The target is a VapC family toxin from a type II toxin-antitoxin system in Gammaproteobacteria.

Target sequence: MTKVFLLDTHTFLWMVSDDVRLKAAEKHIMNAEQLYLSMASWWEIAIKINIGKSSYDYAELLTIAKKMHLDFLPITPQHGQTLLTLPFIHRDPFDRMLVAQAISEQIPLLTHDQTLTSYSSFVILF

Starting nanobody (VHH): QVQLVESGGGLVQAEGSLRLSCLVSGDTSNALHYGWYRQAPGKQREFVARINVVDRTEYADSVRGRFTISKDNSKKTLYLQMGSLQPEDTAVYYCRLSLFRTYWGQGTQVTVSS

In silico complex, binder last:
């Protein structure tokens, strides 16, 4: 049974907002021993707040991430090397880095985005 | 494990007020969201109000300005102050706690008569 997950950016934000779409992920999350949030996701969130595309408060999100006991997953050169192997299914550089990290670390990526499932068996759709 | 017990429901005339309470027991160290939901006969359970660990609140449009959610951490109790009650507020009200797992209370009946 899978006990470790990498969250995609939307899944993390849905946990923050108690979004109903998270119900489909509950079976995966409730038994997890560890949840990761990528620095790629955190960087994406910070950019969107900075440019006014997100109304979240940065300090509040950090407090919530700590309450969730999330580990931040740093980006490494090996993640970049894995990224070079990905087909161009779509153009979102943040999602592509998440997929690369999932493959490289052998940690399932939990997502509601069906498009990402075409990249790897490490992508788990909920 | 976490247990939630609602109280404070009852019969009230239209334009009246009630305060619902939800006593929370067990380990809540992982709780992120505390909320109230309701279910009228023949309808789906619907969101009423929530408060999170940093005291940010959210209300359904149908209750905004009439209902107030709050919590008292020292008493481990979640509250819903309901004012200006109308017959359409008649429902079973459920307390909810969530993060990785969702916990529900058994519900308390609120009946608003005309």
């Amino acid at each position: 049974m899978t006990k470790v997950f990498l969250l995609d950016t939307h899944t993390f934000l849905w946990m923050v907002s108690d979004d109903v779409r998270l119900k489909a992920a509950e079976k995966h999350i409730m038994n997890a021993e560890q949840l990761y949030l990528s620095m790629a996701s955190w960087w994406e969130i910070a950019i969107k707040i900075n440019i006014g595309k997100s109304s979240y408060d940065y300090a509040e999100l950090l407090t919530i991430a700590k309450k969730m006991h999330l580990d931040f997953l740093p980006i490494t050169p090996q993640h970049g090397q894995t990224l070079l192997t990905l087909p161009f299914i779509h153009r979102d550089p943040f999602d592509r880095m998440l997929v690369a990290q999932a493959i490289s670390e052998q940690i399932p990526l939990l997502t509601h985005d069906q498009t990402l499932t075409s990249y790897s068996s490490f992508v788990i759709l909920f | 494990q976490v247990q939630l017990v609602e109280s404070g429901g009852g019969l009230v005339q239209a334009e009246g007020s009630l305060r619902l309470s939800c006593l929370v027991s067990g380990d809540t160290s992982n709780a992120l969201h505390y909320g109230w939901y309701r279910q009228a006969p023949g309808k789906q359970r619907e969101f009423v109000a929530r408060i999170n660990v940093v005291d940010r609140t959210e209300y359904a449009d149908s209750v905004r300005g009439r209902f107030t959610i709050s919590k008292d951490n020292s008493k481990k109790t979640l509250y819903l102050q309901m004012g200006s009650l109308q017959p359409e507020d008649t429902a079973v009200y459920y307390c909810r706690l969530s993060l990785f797992r969702t916990y529900w209370g058994q519900g308390t009946q609120v009946t608003v008569s005309s």

Both chains are numbered sequentially, without an antibody numbering scheme. Every structure and outcome here is a computed prediction, with no lab measurement behind it.

The starting binder surrounds target D18 with H33 from CDR1, R50 from CDR2, and R96 and S98 from CDR3. Binder L32, V53, V54 and R56 lie along the target helix spanning E60 to M68. In CDR3, F100 rests against target M15, I29, L35 and M68, R101 meets target M30, and T102 hydrogen-bonds to target E26.

Each variant makes swaps in the baseline, the best binder so far.

## Variant 1

Problem: Categorise R50L/T102V by predicted effect: affinity-enhancing, affinity-reducing or affinity-neutral.

Solution: Strongly affinity-reducing in the prediction. Binder R50 forms a salt bridge with target D18, and T102's hydroxyl suits target E26. Hydrocarbon side chains can replace neither interaction, which may explain why no reliable pose emerges.

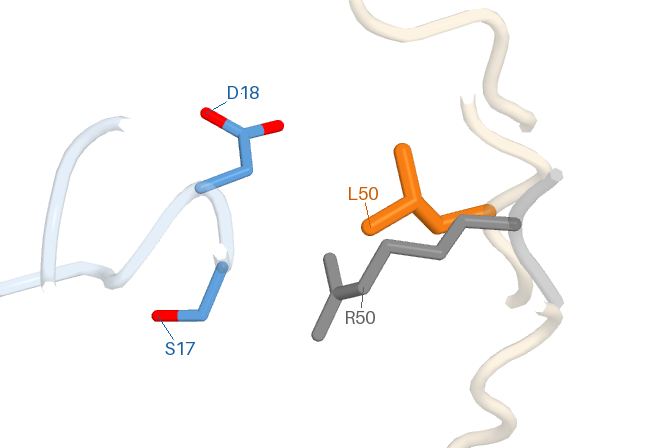
R50L beside target S17 and D18, with the old side chain gray, the new one orange and target residues blue. Here and below, any dashes link polar atoms that lie close in one sampled model; the text goes by what most predictions agree on, which may be fewer bonds.

## Variant 2

Problem: Up, down or flat: how does V53I/T57I/R101Y affect predicted binding?

Solution: Flat, so the baseline stays. I53 keeps valine's contact with target K67, Y101 keeps arginine's with target M30, and binder position 57 has no stable partner either way.

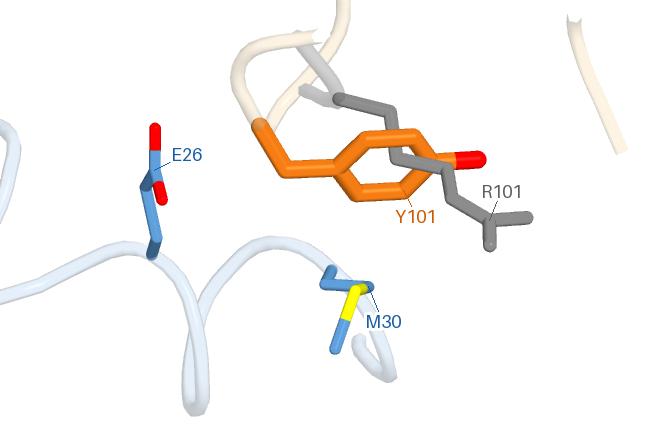
R101Y beside target E26 and M30.

## Variant 3

Problem: Is R96I/F100Y a good or bad idea for predicted binding?

Solution: Bad idea; predicted binding drops sharply and the pose is uncertain. Isoleucine cannot make R96's salt bridge to target D18, and tyrosine brings a hydroxyl to F100's greasy patch. Either could be responsible.

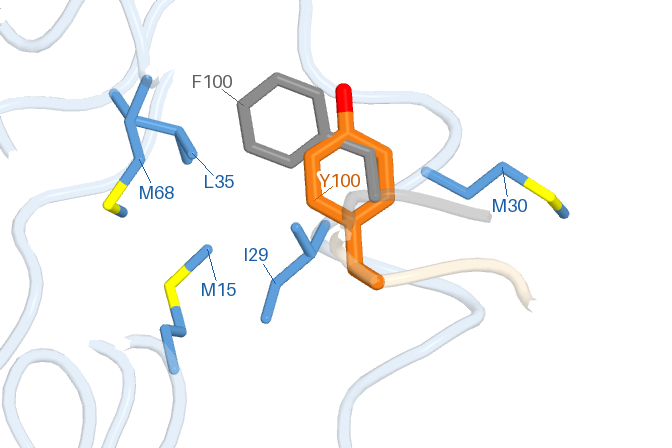
F100Y among target M15, I29, L35 and M68.

## Variant 4

Problem: Does V53L/L99Y/F100I enhance, reduce or preserve predicted affinity?

Solution: It reduces predicted affinity. In the baseline, V53 meets target K67 and L99 grazes target M15 and M68. Losing F100's broad ring is a plausible cause, but with three swaps and no dependable pose, this remains a guess.

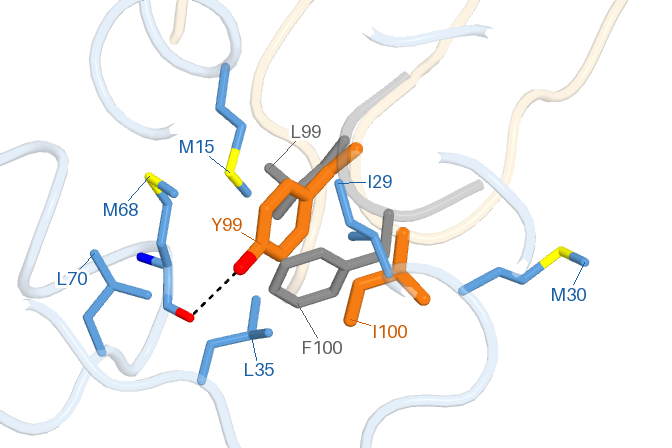
F100I and L99Y near target M15, I29, L35 and M68.

## Variant 5

Problem: With R96H/L99S, does modelled binding go up, go down or stay flat?

Solution: Down, with no clear placement. Histidine is shorter than arginine and mostly uncharged, so it probably cannot sustain the bridge to target D18. Serine also removes hydrophobic bulk near target M15 and M68.

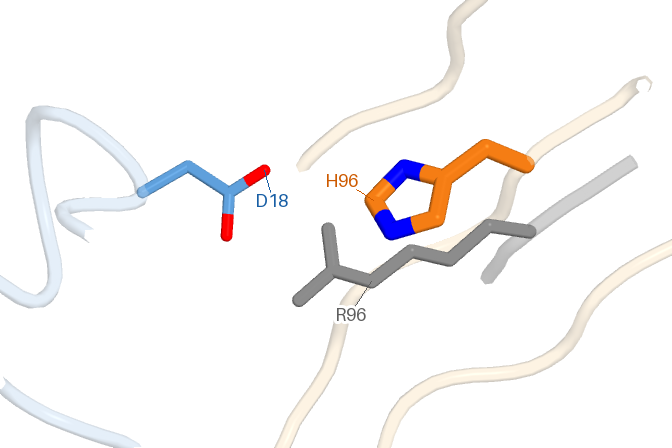
R96H beside target D18.

## Variant 6

Problem: S29K/F100W: good idea or bad for expected affinity?

Solution: Good idea; expected affinity rises. The larger ring of W100 keeps target I29 and L35 while trading M15 and M68 for A32. Binder K29 brushes target K67 and H69, where serine had no lasting contact. The swaps may share the credit, and both enter the baseline.

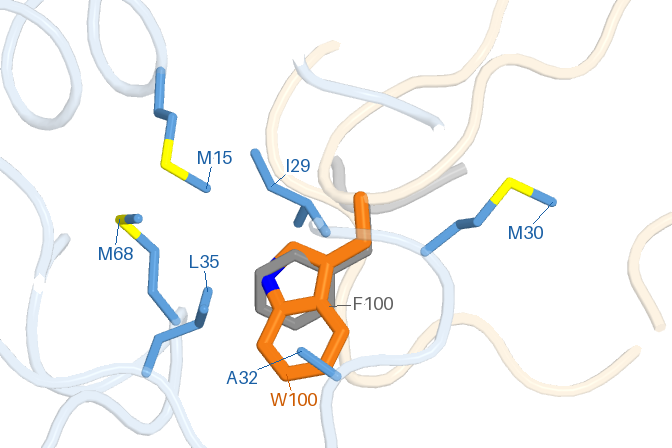
F100W among target M15, I29, A32, L35 and M68.

## Variant 7

Problem: Categorise L32T/T102S as enhancing, reducing or neutral for predicted affinity.

Solution: Predicted to be affinity-reducing. Binder position 32 leaves the hydrophobic target I64 and M68 for K67, and S102 holds target E26 only through its own backbone. Binder H33 loses hydrogen bonds to the target backbone at M15 and D18. New contacts from binder K29, N30 and N52 apparently fail to compensate.

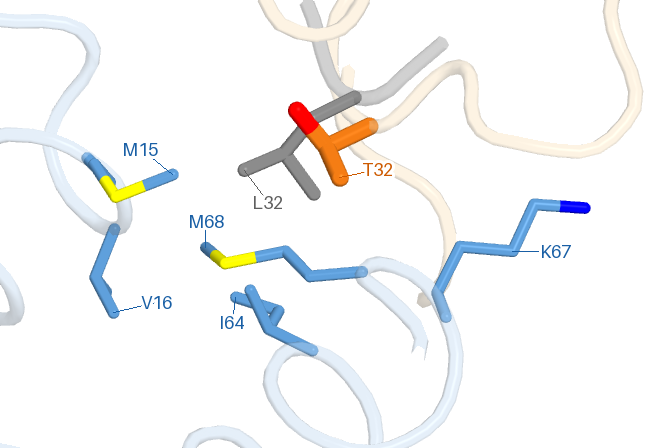
L32T near target I64, K67 and M68.

## Variant 8

Problem: Up, down or flat for predicted binding with R50L/V54A?

Solution: Far down, without a trustworthy pose. Leucine again removes a salt bridge to target D18, while alanine offers less surface than V54 to target E60, T63 and I64. Two large losses sharing R50L suggest that this arginine matters.

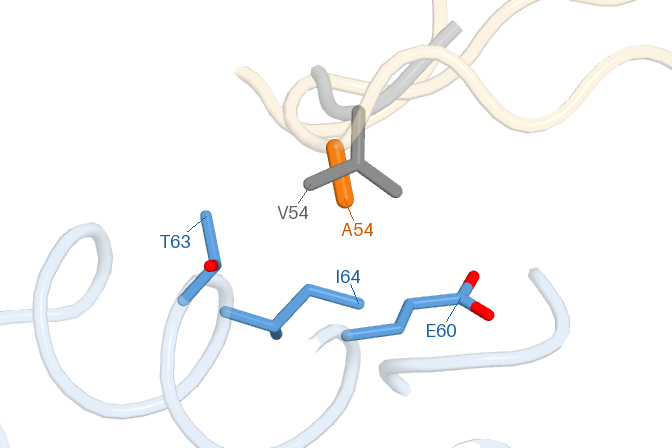
V54A beside target E60, T63 and I64.

## Variant 9

Problem: Is L99Y/R101Y a good or bad idea for modelled affinity?

Solution: Good idea; modelled affinity rises, and both swaps are kept. Y99 adds contact with target M15 and a hydrogen bond to the backbone of target M68. Y101 bonds to target M30's backbone, and W100 now bonds to the backbone of target I29 and A32, although T102 loses its backbone bond to target E26.

These rings seem to suit a greasy surface edged with accessible backbone. Both tyrosines appeared earlier without a gain, so context, perhaps W100, likely matters.

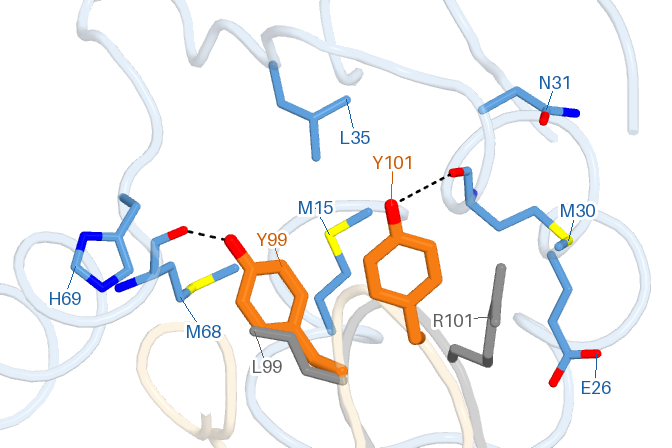
L99Y and R101Y near target M15, M30 and M68.

## Variant 10

Problem: Is R50Y/Y99N/Y101R predicted to enhance, reduce or preserve affinity?

Solution: The prediction is a large reduction. Y50 lets go of target D18, the small N99 only skims the target, and W100 loses both bonds to the target backbone. R101 gains a salt bridge with target E26, seemingly too little in return.

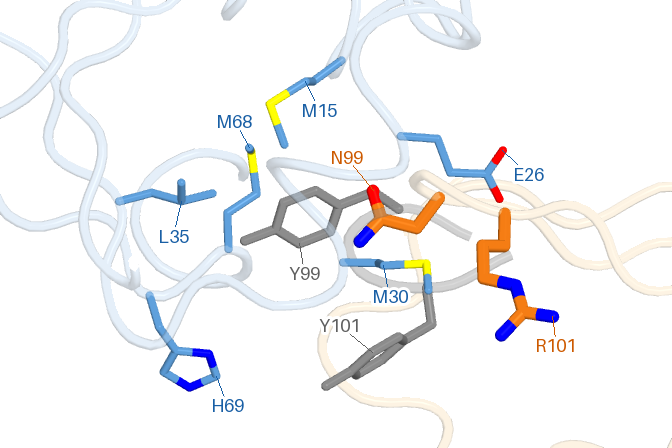
Y99N and Y101R near target M15, E26, M30 and M68.

## Variant 11

Problem: Does K29D/L32F/Y101F send predicted binding up, down or neither?

Solution: Steeply down. In the baseline, binder K29's backbone bonds to target H69, L32 fits against target I64 and M68, and Y101 bonds to target M30. Reversed charge, added bulk or a missing hydroxyl could each hurt, but the pose is too uncertain to tell.

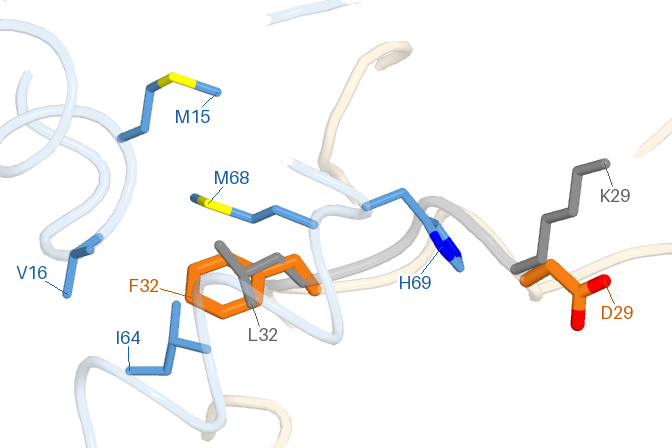
L32F and K29D near target I64, M68 and H69.

## Variant 12

Problem: N30Y/V53I/E58D: good or bad for predicted binding?

Solution: Good; predicted binding improves, and all three swaps join the baseline. Binder Y30 lies against target H69, which asparagine only grazed, and binder K29 now leans on it too. I53 still meets target K67, and position 58 stays free of steady contacts. The ring is the likeliest contributor, though it is never tested alone.

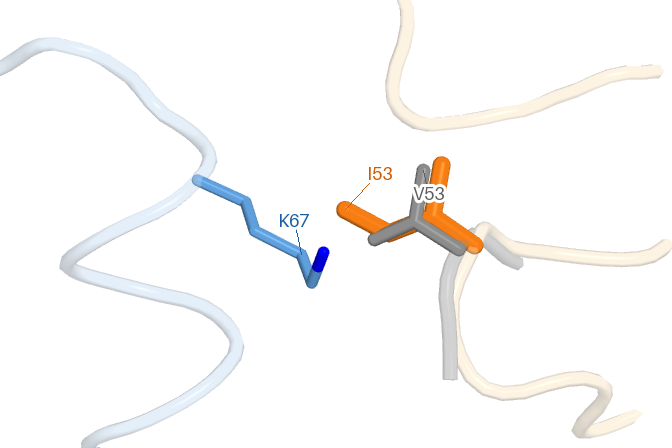
V53I beside target K67.

## Variant 13

Problem: Categorise the predicted effect of W100F/Y101R on affinity: enhancing, reducing or neutral.

Solution: Strongly reducing, as modelled. Phenylalanine lacks tryptophan's ring NH, and the bonds to the backbone of target I29 and A32 disappear. R101 still touches target M30, but binder K29, L32 and Y99 each lose a contact, suggesting a wider loosening.

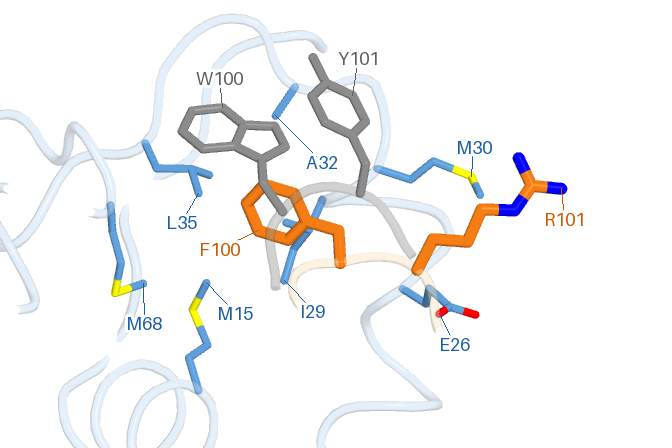
W100F and Y101R near target I29, M30, A32 and L35.

## Variant 14

Problem: Up, down or flat: what does K29S/Y99F do to expected affinity?

Solution: Far down. F99 still covers target M15 and M68 but has no hydroxyl for the M68 backbone. Binder S29 loses lysine's hold on target H69, and S98 loses its bond to target D18. Hydrophobic contact alone seems insufficient, though either swap could drive the loss.

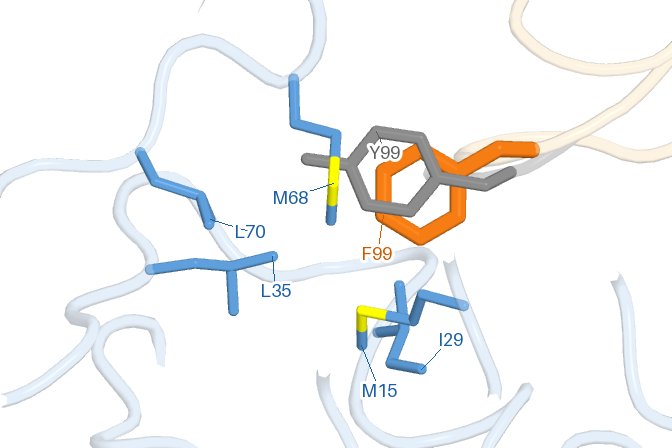
Y99F among target M15, I29 and M68.

## Variant 15

Problem: Is S98R/Y101F a good or bad idea for computed binding?

Solution: Bad idea; computed binding falls heavily. The long R98 forms a salt bridge with target E26 in place of serine's bond to target D18. F101 only brushes target M30, and binder L32 slips off target I64. Once more, a bridge to E26 does not appear to repay losses elsewhere.

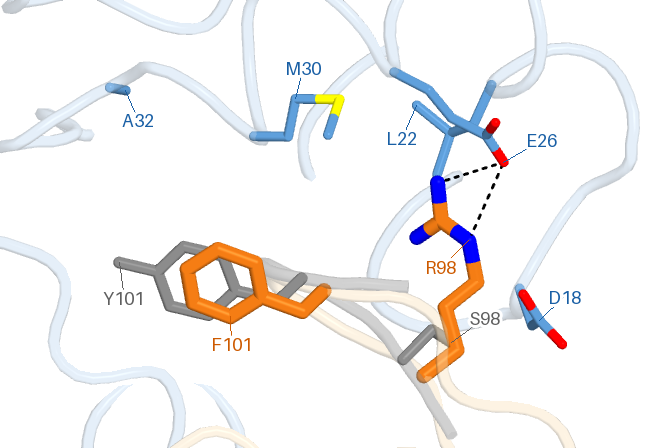
S98R and Y101F near target D18, E26 and M30.

## Variant 16

Problem: Does R50K/Y99K/Y101F enhance, reduce or preserve modelled affinity?

Solution: It greatly reduces modelled affinity. K50 keeps the positive charge yet loses the bridge to target D18, perhaps for lack of arginine's reach and forked tip. K99 finds no stable partner, while F101 touches target E26 and M30. The binder shifts, giving up its hold on target H69.

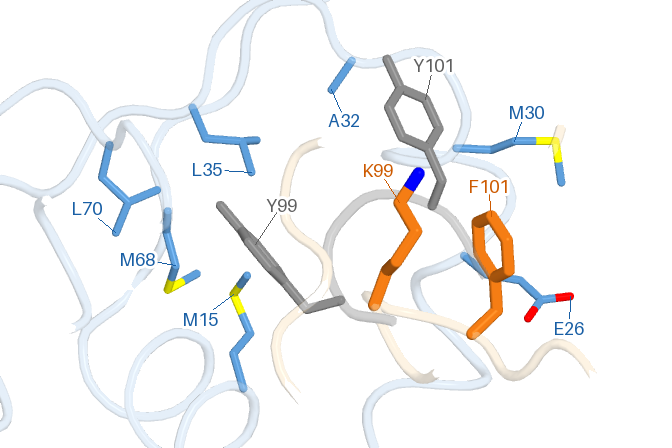
Y99K and Y101F near target M15, E26, M30 and M68.

## Variant 17

Problem: With R50D/R56K, is predicted binding up, down or flat?

Solution: Far down. K56 preserves the salt bridge with target E60, whereas D50 puts a negative charge beside target D18. Repulsion in place of attraction is the likely cause.

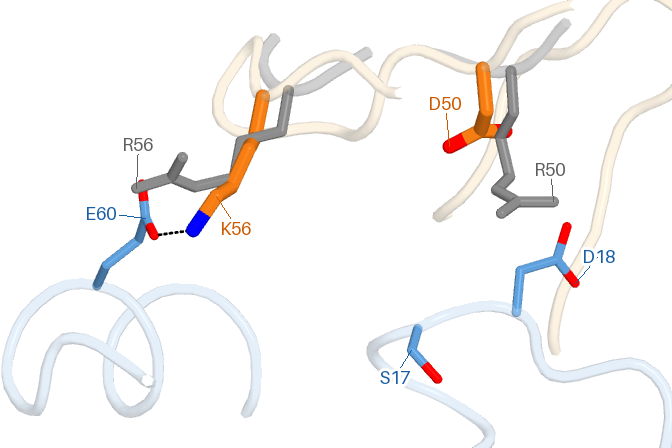
R50D and R56K near target S17, D18 and E60.

## What the target wants

The best design is variant 12, carrying S29K/N30Y/V53I/E58D/L99Y/W100 with Y101, the last two from the swaps F100W and R101Y. It is predicted to bind far better than the start, with a confidently modelled interface.

Final sequence: QVQLVESGGGLVQAEGSLRLSCLVSGDTKYALHYGWYRQAPGKQREFVARINIVDRTDYADSVRGRFTISKDNSKKTLYLQMGSLQPEDTAVYYCRLSYWYTYWGQGTQVTVSS

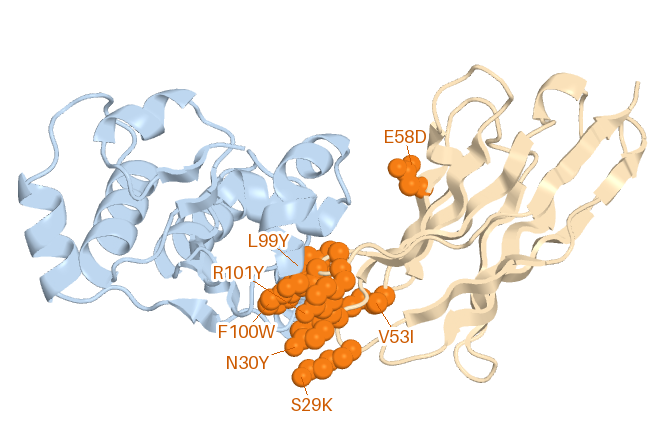
The final complex, with the target pale blue, the binder pale orange and side chains that differ from the start as orange spheres.

The predictions favor surrounding target D18 with binder R50, R96, a small polar S98, and H33, which also bonds to the nearby target backbone. Every variant replacing R50 or R96 fares worse, though always with other swaps present.

In CDR3, they favor rings that also donate hydrogen bonds: Y99 at target M15 and M68, and W100 at target I29, A32 and L35. Binder Y101 covers target M30, and T102 supplies a hydroxyl for target E26.

Along the target's E60 to H69 stretch, the favored binder has K29 and Y30 at H69, leucine at position 32, a branched hydrophobic residue at 53, valine at 54 and a positive charge at 56.

The predictions argue against placing an acid beside target D18, stripping hydrogen-bond donors from the CDR3 rings, or trading established contacts for a salt bridge to target E26.